The binder covers a patch of the ascorbate-specific phosphotransferase enzyme IIB component where the last helix runs out into an acidic tail, beside several loops and a short strand. It is an antibody Fv with a heavy chain (HC) and a light chain (LC).

Target sequence: MNILCVCGNGIGTSVLLKVNVESVAADLGIDVNVTTSDAGSAKGTANMNDLVLTSAELAPELEGTTTPVEVITNFMDTDEIKSVLEKYAD

Starting design: VH: QVQLVQSGAEVKKPGASVKVSCKASGYTFTDYYMHWVRQAPGQGLEWMGRINPKNGAAKYAPRLQDRVTMTRDTSTSTVYMELSSLRSEDTAVYYCARLKPRPGSYWGQGTTVTVSS VL: DVVMTQSPLSLPVTLGQPASISCKSSQSLSVRTGRALLNWFQQRPGQSPRRLIYWMSVRDSGVPDRFSGSGSGTDFTLKISRVEAEDVGVYYCMQSEQLPRTFGQGTRLEIK

Co-folded model of the target and the binder:
Amino acid sequence: MNILCVCGNGIGTSVLLKVNVESVAADLGIDVNVTTSDAGSAKGTANMNDLVLTSAELAPELEGTTTPVEVITNFMDTDEIKSVLEKYAD
Amino acid sequence: QVQLVQSGAEVKKPGASVKVSCKASGYTFTDYYMHWVRQAPGQGLEWMGRINPKNGAAKYAPRLQDRVTMTRDTSTSTVYMELSSLRSEDTAVYYCARLKPRPGSYWGQGTTVTVSS
Amino acid sequence: DVVMTQSPLSLPVTLGQPASISCKSSQSLSVRTGRALLNWFQQRPGQSPRRLIYWMSVRDSGVPDRFSGSGSGTDFTLKISRVEAEDVGVYYCMQSEQLPRTFGQGTRLEIK
Repeated sequence: MNILCVCGNGIGTSVLLKVNVESVAADLGIDVNVTTSDAGSAKGTANMNDLVLTSAELAPELEGTTTPVEVITNFMDTDEIKSVLEKYAD
Repeated sequence: QVQLVQSGAEVKKPGASVKVSCKASGYTFTDYYMHWVRQAPGQGLEWMGRINPKNGAAKYAPRLQDRVTMTRDTSTSTVYMELSSLRSEDTAVYYCARLKPRPGSYWGQGTTVTVSS
Repeated sequence: DVVMTQSPLSLPVTLGQPASISCKSSQSLSVRTGRALLNWFQQRPGQSPRRLIYWMSVRDSGVPDRFSGSGSGTDFTLKISRVEAEDVGVYYCMQSEQLPRTFGQGTRLEIK
């Protein structure tokens, strides 16, 4: 499953979300390929992915993408991430 | 070329169990969940559950949770669906399906299970 | 459980004419950016189901472009721009927003 993480401020928040997504995916037994992007670049690459994860603040900048966009409210909340990943792990 | 090949038709009496197999080929078996969907005669489709073939974790429709078990054998790339305490209402065609949006979806040919007294 | 309600249940159509099938969900299926985890399946007589549309509007591999999906929130539509003889069968919507996955009751498309 190819996942794009879109974060607006600093590489640290993108890496945090990426690491937590990879950890939760491993616990679920889901193979993932997680990449990160800023909001300015994300529209150009979003449609090559199966899922886009972002913040509520940045989600409007991804309007018109074919790939589903989900908001993660707390990048440290592994239960929230798990709930989202299970929805798309089909 | 992805294929899902199911076991043959079964006739059962009420109270018995049935175990339907679905052998996958043409892709990496452990990379995709397998779903089971049934269709009673003249009726629509009912989702029964899904299994992660990598670790064997399964989730079931609440209506069936007490009676359905899904397992897999990674050495033969085969998933199994077992339905116990069979009733006449369980008479249906049973399908396995790979439903992940990309790179595509695939269905088995269906297995007819008839439950009659 | 999310209840999916299709209309019409029977749809006679003249060859070459458009067809439209409605699917309504008991709960919102919207994800951000106007996409929904809503699928359409076709079952031809005597065959296994085949997916036509996923993510509300994306055609699955090998599906002709005369099939299109649209909608938002709780209201979804499958359209066939020009019905062909091979389109005879039963069409189902399915939501994949929640477990259990749930199907509509089906729409039988017939050539009149």

Every structure here is a prediction, and every statement about binding is inferred from those models, with nothing measured. Numbering is sequential along each chain, not by an antibody scheme, and residues without an HC or LC label belong to the target.

At the start, the HC loops reach the tail at A89 and D90, along with L28 to D31 and N47 to D50. The LC lies along L62 to V71 and also meets K87, Y88 and D90.

The first variant is HC K100R, in CDR-H3, where the lysine forms a salt bridge with D50 and rests against D90. The modelled interface improves, and this becomes the running best. The arginine gives up the bridge and hydrogen-bonds to the backbone of A89 and D90. Its guanidinium group spreads donors over a wider span than a lysine amine, which probably suits the tail.

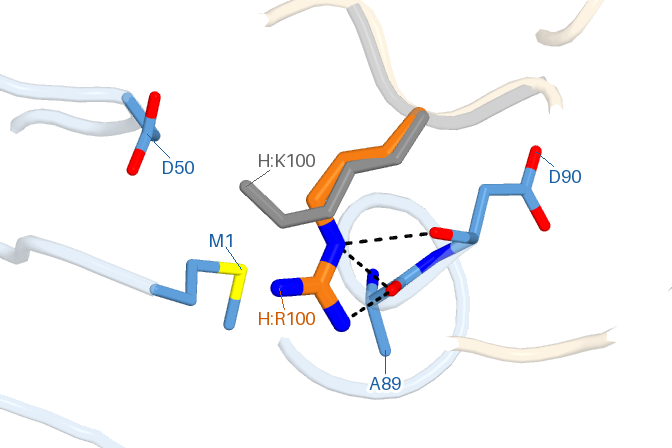
HC K100R near M1, D50, A89 and D90, with the old side chain gray, the new one orange and target residues blue. Dashes in these pictures mark polar contacts in a single prediction; some don't hold up in repeat predictions, and the text doesn't count them.

LC R101N changes a CDR-L3 arginine that pairs with D90 and hydrogen-bonds to the K87 backbone. The variant underperforms in silico by a wide margin and is dropped. The asparagine makes no lasting contact, and HC R100 loses its bond to the D90 backbone. A short, neutral amide seems to lack the reach and charge this site calls for.

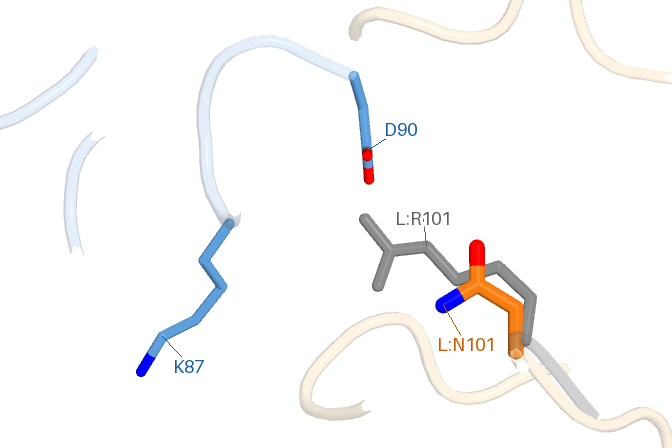
LC R101N with target K87 and D90.

In CDR-L2, LC V58T replaces a valine that touches T66. The modelled interface holds about level, and the valine stays. Threonine, similar in size and branching, touches T66 too, and its hydroxyl apparently adds little.

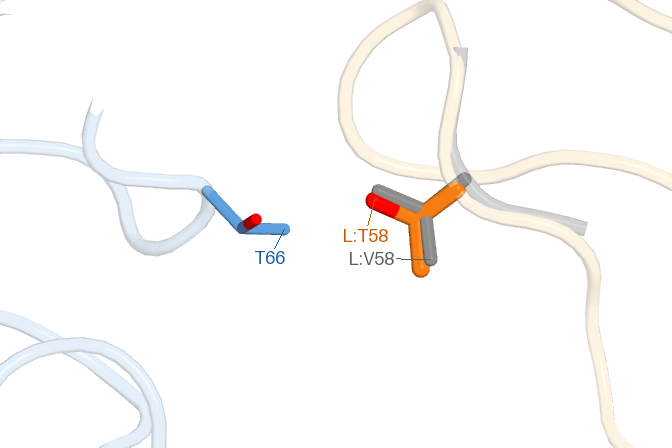
LC V58T beside target T66.

LC R32L alters a CDR-L1 arginine lying against the strand residues V69 and V71. In silico it roughly matches the running best and is not adopted. Leucine meets the same valines, while LC R35 loses a bond to the T66 backbone. This nonpolar patch appears to have little use for the arginine's charge.

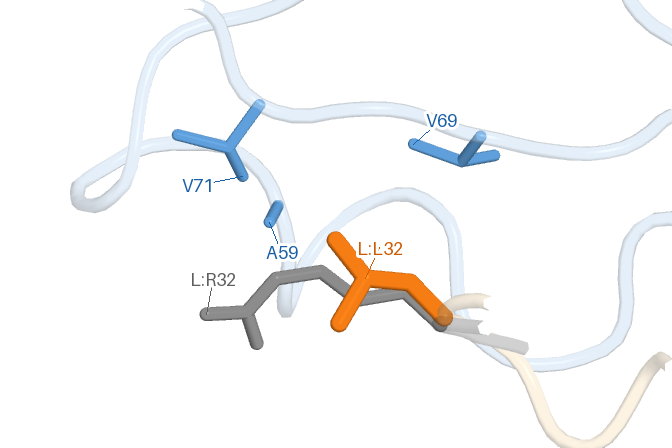
LC R32L with target A59, V69 and V71.

LC T33H + LC W55K changes a threonine that contacts L62, E63 and V69, and a tryptophan that covers D50, T66, T67 and P68. The modelled interface deteriorates sharply, and neither change is kept. The binder can no longer be placed reliably on the target, so there are no new contacts to interpret. Crowding by the histidine and loss of the broad indole ring are both plausible, but this pair cannot separate them.

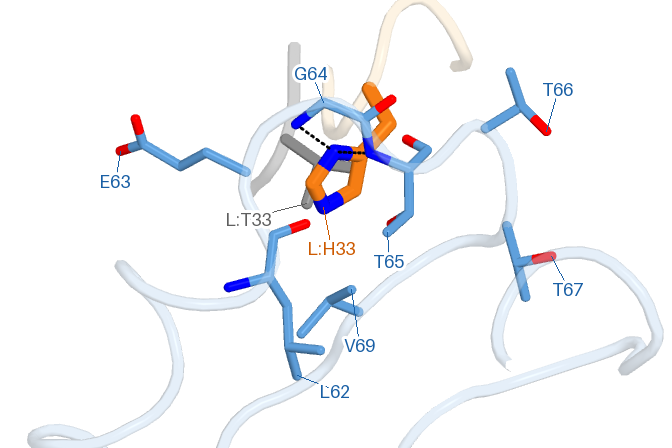
LC T33H beside the target stretch from L62 to T67, and V69.

HC R102P removes a CDR-H3 arginine that hydrogen-bonds to the backbone of N47 and N49. This variant underperforms in silico, so the arginine remains. Proline only grazes D50, and HC R100 loses its D90 backbone bond while settling against A89. The likely cost is the missing hydrogen bonds, since proline has neither the length nor a donor to make them.

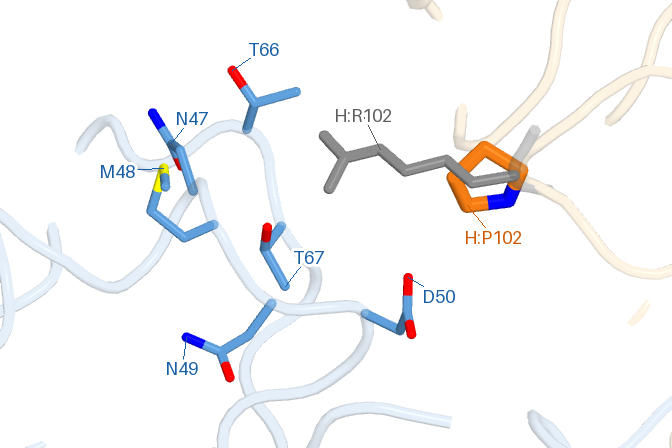
HC R102P near target N47 to D50, T66 and T67.

HC N52Y + LC W55R replaces a CDR-H2 asparagine bonded to the backbone of L28 and G29, together with the tryptophan over D50 and T66 to P68. The pair underperforms heavily in silico and is set aside. The prediction yields no trustworthy arrangement of the complex. Tyrosine may be too bulky for the asparagine's place, and arginine may be a poor substitute for an aromatic face, but either change could be responsible.

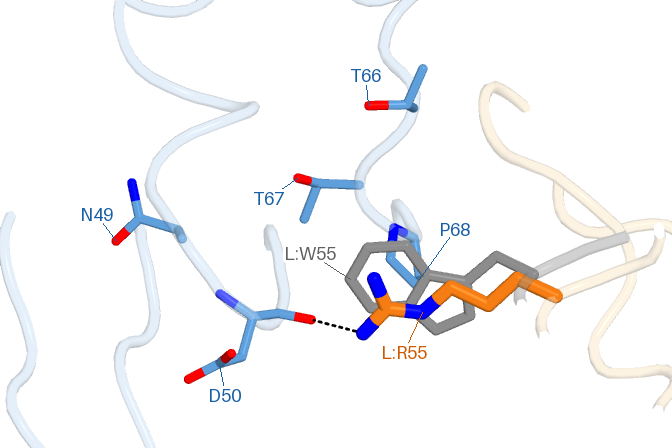
LC W55R with target N49, D50 and T66 to P68.

HC R100K + LC R32K puts lysines in place of the arginine that holds the backbone of A89 and D90 and the one that lies against V69 and V71. The modelled interface deteriorates, leaving the running best unchanged. HC K100 regains the D50 salt bridge but lacks the bonds to the tail, while LC K32 keeps both valine contacts and makes a main-chain hydrogen bond with V69. The HC reversal is the likelier cause, because that position favors arginine over lysine when tested alone.

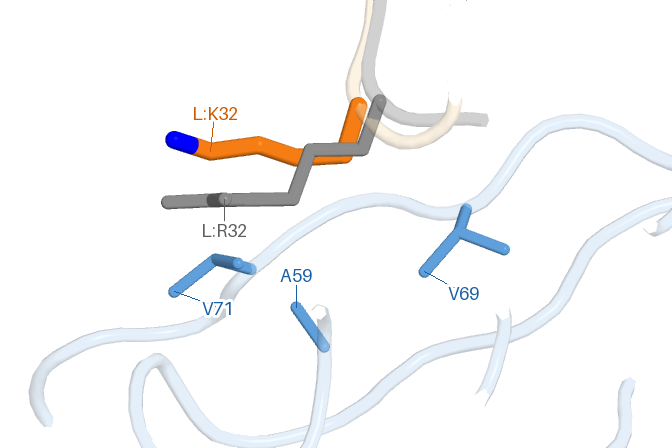
LC R32K with target A59, V69 and V71.

HC R102W returns to the arginine that reaches the N47 and N49 backbone. The modelled interface deteriorates greatly, and the change is discarded. For all its size, tryptophan merely brushes D50. HC R100 also loses its backbone bonds to A89 and D90, and LC R35 its bond to T66. As with proline, the arginine's own bonds are gone, and the bulky ring may unsettle the wider fit as well.

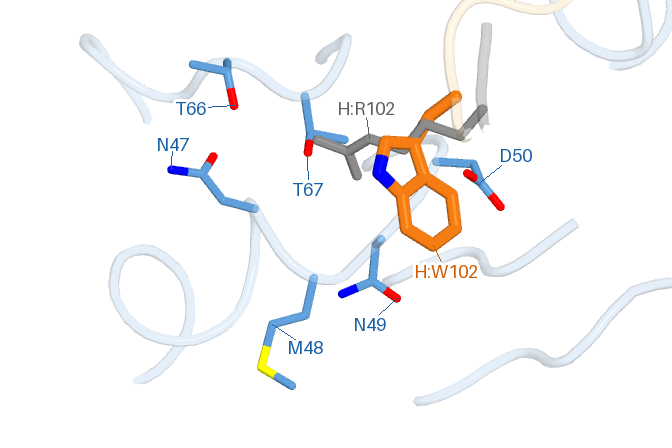
HC R102W near target N47 to D50, T66 and T67.

LC T33N acts on the CDR-L1 threonine that sits against L62, E63 and V69. It outperforms the running best in silico and is carried forward with HC K100R. The asparagine hydrogen-bonds to the backbone of T65, T67 and V69 and to the T65 side chain, and it touches P68 and V69. LC L37 gains contact with P68, although LC E97 comes near the like-charged E70. An amide both donates and accepts hydrogen bonds, which probably lets it match this loop's exposed backbone.

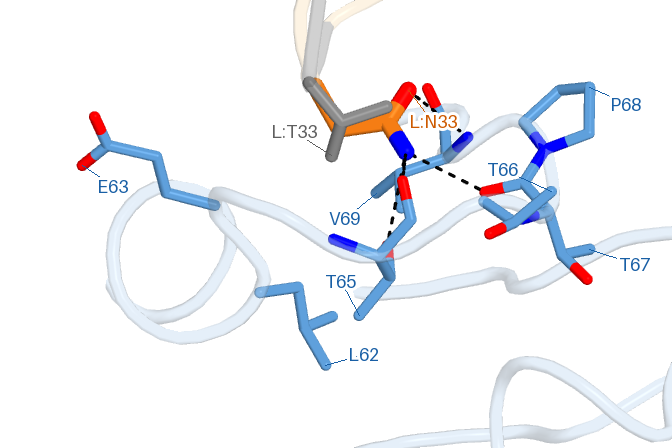
LC T33N with target L62, E63 and T65 to V69.

LC V31R + LC N33T exchanges a valine that touches P68 and the asparagine bonded to T65, T67 and V69. In silico the variant underperforms, and it goes no further. LC R31 forms a salt bridge with E70 and a hydrogen bond with Y88, but sits near the positive K87. LC T33 contacts A59, E63 and V69 without the amide's bonds, and LC R32 loses its hold on V69. Undoing LC T33N probably accounts for part of the drop, while the effect of LC V31R alone is unknown.

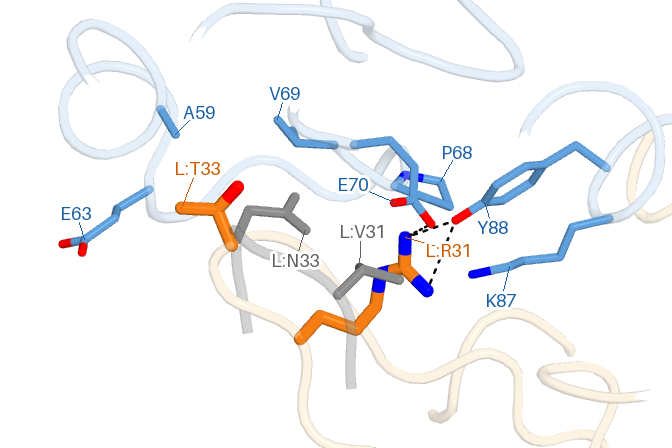
LC V31R + LC N33T among target E63, P68, V69, E70, K87 and Y88.

LC W55I changes only the tryptophan spanning D50, T66, T67 and P68. The modelled interface deteriorates, so the tryptophan is retained. Isoleucine reaches just P68. The HC contacts also shift: HC R102 loses its bond to N47, and the E86 salt bridge passes from HC K59 to HC R50. Hydrophobicity alone seems insufficient where a broad ring can cover the loop, which is consistent with both pairs that remove this tryptophan.

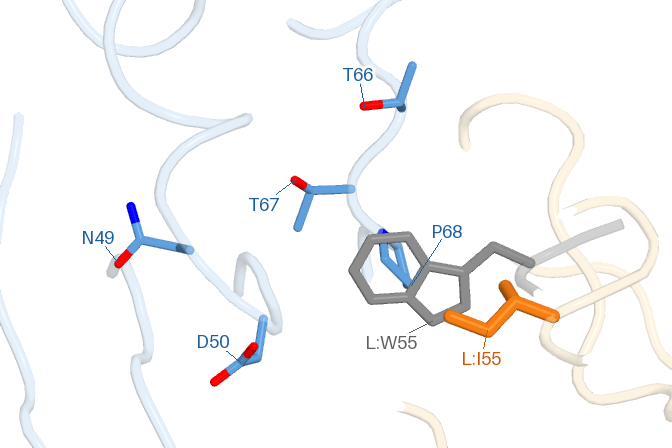
LC W55I with target N49, D50 and T66 to P68.

In CDR-H1, HC Y33W replaces a tyrosine resting on A89 and D90. The variant underperforms severely in silico and is not kept. Tryptophan touches the same residues, so its own contacts do not explain the drop. Elsewhere, the A89 backbone bond moves from HC R100 to HC R50, HC H35 leaves D90, and LC N33 loses its bond to V69. The larger ring may be displacing its neighbors.

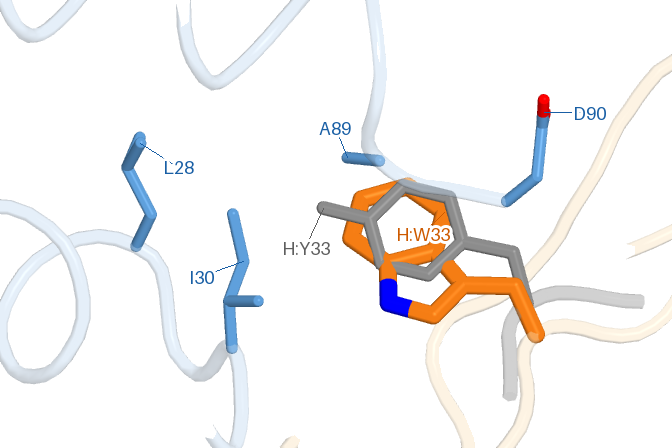
HC Y33W with target L28, I30, A89 and D90.

LC R101N appears again, now alongside LC N33, removing the arginine that engages D90 and the K87 backbone. The modelled interface deteriorates steeply, and the arginine stays. The asparagine again finds no stable partner. HC R50 loses its links to E86 and D90, and HC K59 its bridge to E86. New contacts from HC R100 to M1 and LC N33 to E63 evidently do not compensate, suggesting that LC R101 supports the wider network around the tail.

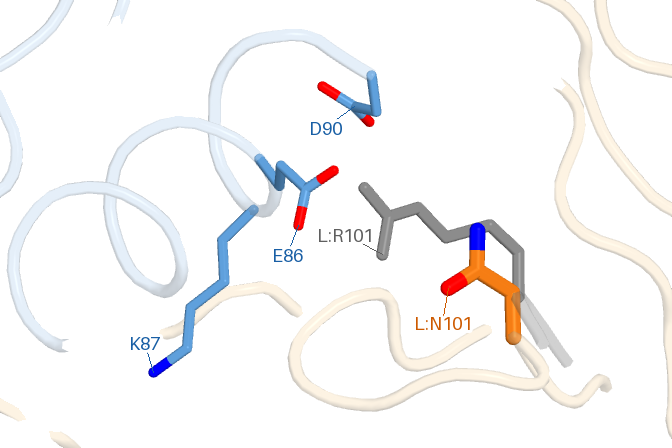
LC R101N with target E86, K87 and D90.

LC R32A + LC R35V replaces two CDR-L1 arginines. The former touches V69 and V71 and shares a main-chain hydrogen bond with V69, while the latter lies against T66 and bonds to its backbone. The variant outperforms in silico and becomes the running best. LC A32 keeps the V69 contact and the main-chain bond, which needs no long side chain, and LC V35 meets T66 and P68. HC H35 now hydrogen-bonds to D90 and LC V31 gains V69, though LC N33 leaves P68. Compact side chains may seat the loop more neatly, but neither change can be credited alone.

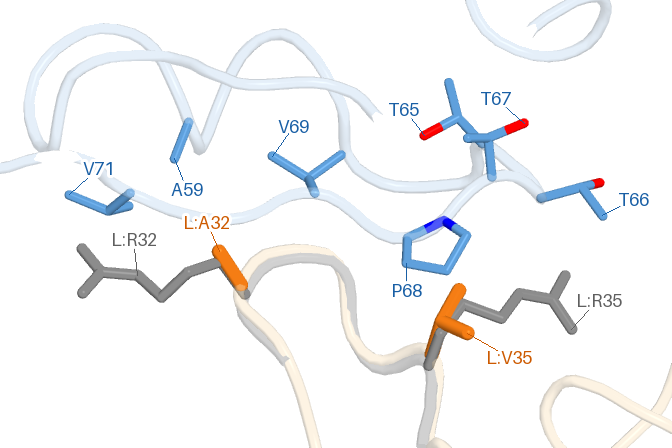
LC R32A + LC R35V with target A59, T65 to V69, and V71.

The overall best carries HC K100R + LC R32A + LC T33N + LC R35V. It far outperforms the start in silico, and its interface is predicted with confidence.

Final design: VH: QVQLVQSGAEVKKPGASVKVSCKASGYTFTDYYMHWVRQAPGQGLEWMGRINPKNGAAKYAPRLQDRVTMTRDTSTSTVYMELSSLRSEDTAVYYCARLRPRPGSYWGQGTTVTVSS VL: DVVMTQSPLSLPVTLGQPASISCKSSQSLSVANGVALLNWFQQRPGQSPRRLIYWMSVRDSGVPDRFSGSGSGTDFTLKISRVEAEDVGVYYCMQSEQLPRTFGQGTRLEIK

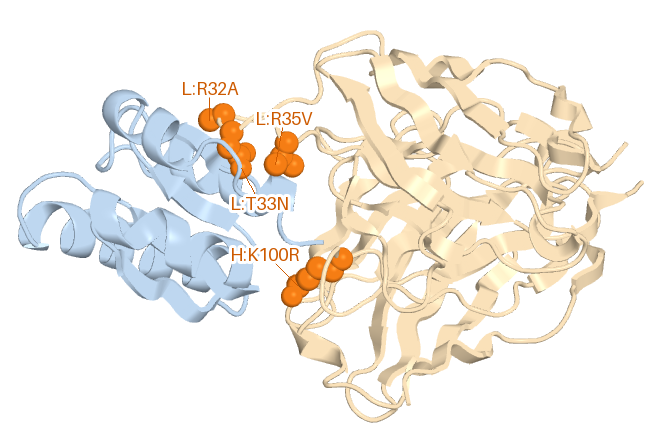
The whole final complex, with the target pale blue, the binder pale orange and side chains that differ from the start as orange spheres.

The predictions favor a binder that surrounds the acidic tail and supplies hydrogen bonds to exposed target backbone. At the tail, that means arginines at HC 100 and LC 101 and a tyrosine at HC 33, with HC H35 and HC R50 also contacting D90. Another arginine, at HC 102, reaches the backbone of N47 and N49. Along T65 to V69, the models prefer a small amide at LC 33, a broad aromatic ring at LC 55 and, as a pair, compact nonpolar residues at LC 32 and LC 35. They argue against shortening LC R101 to asparagine, putting proline or tryptophan at HC 102, enlarging HC Y33 or shrinking LC W55, and against trading backbone hydrogen bonds for a new salt bridge.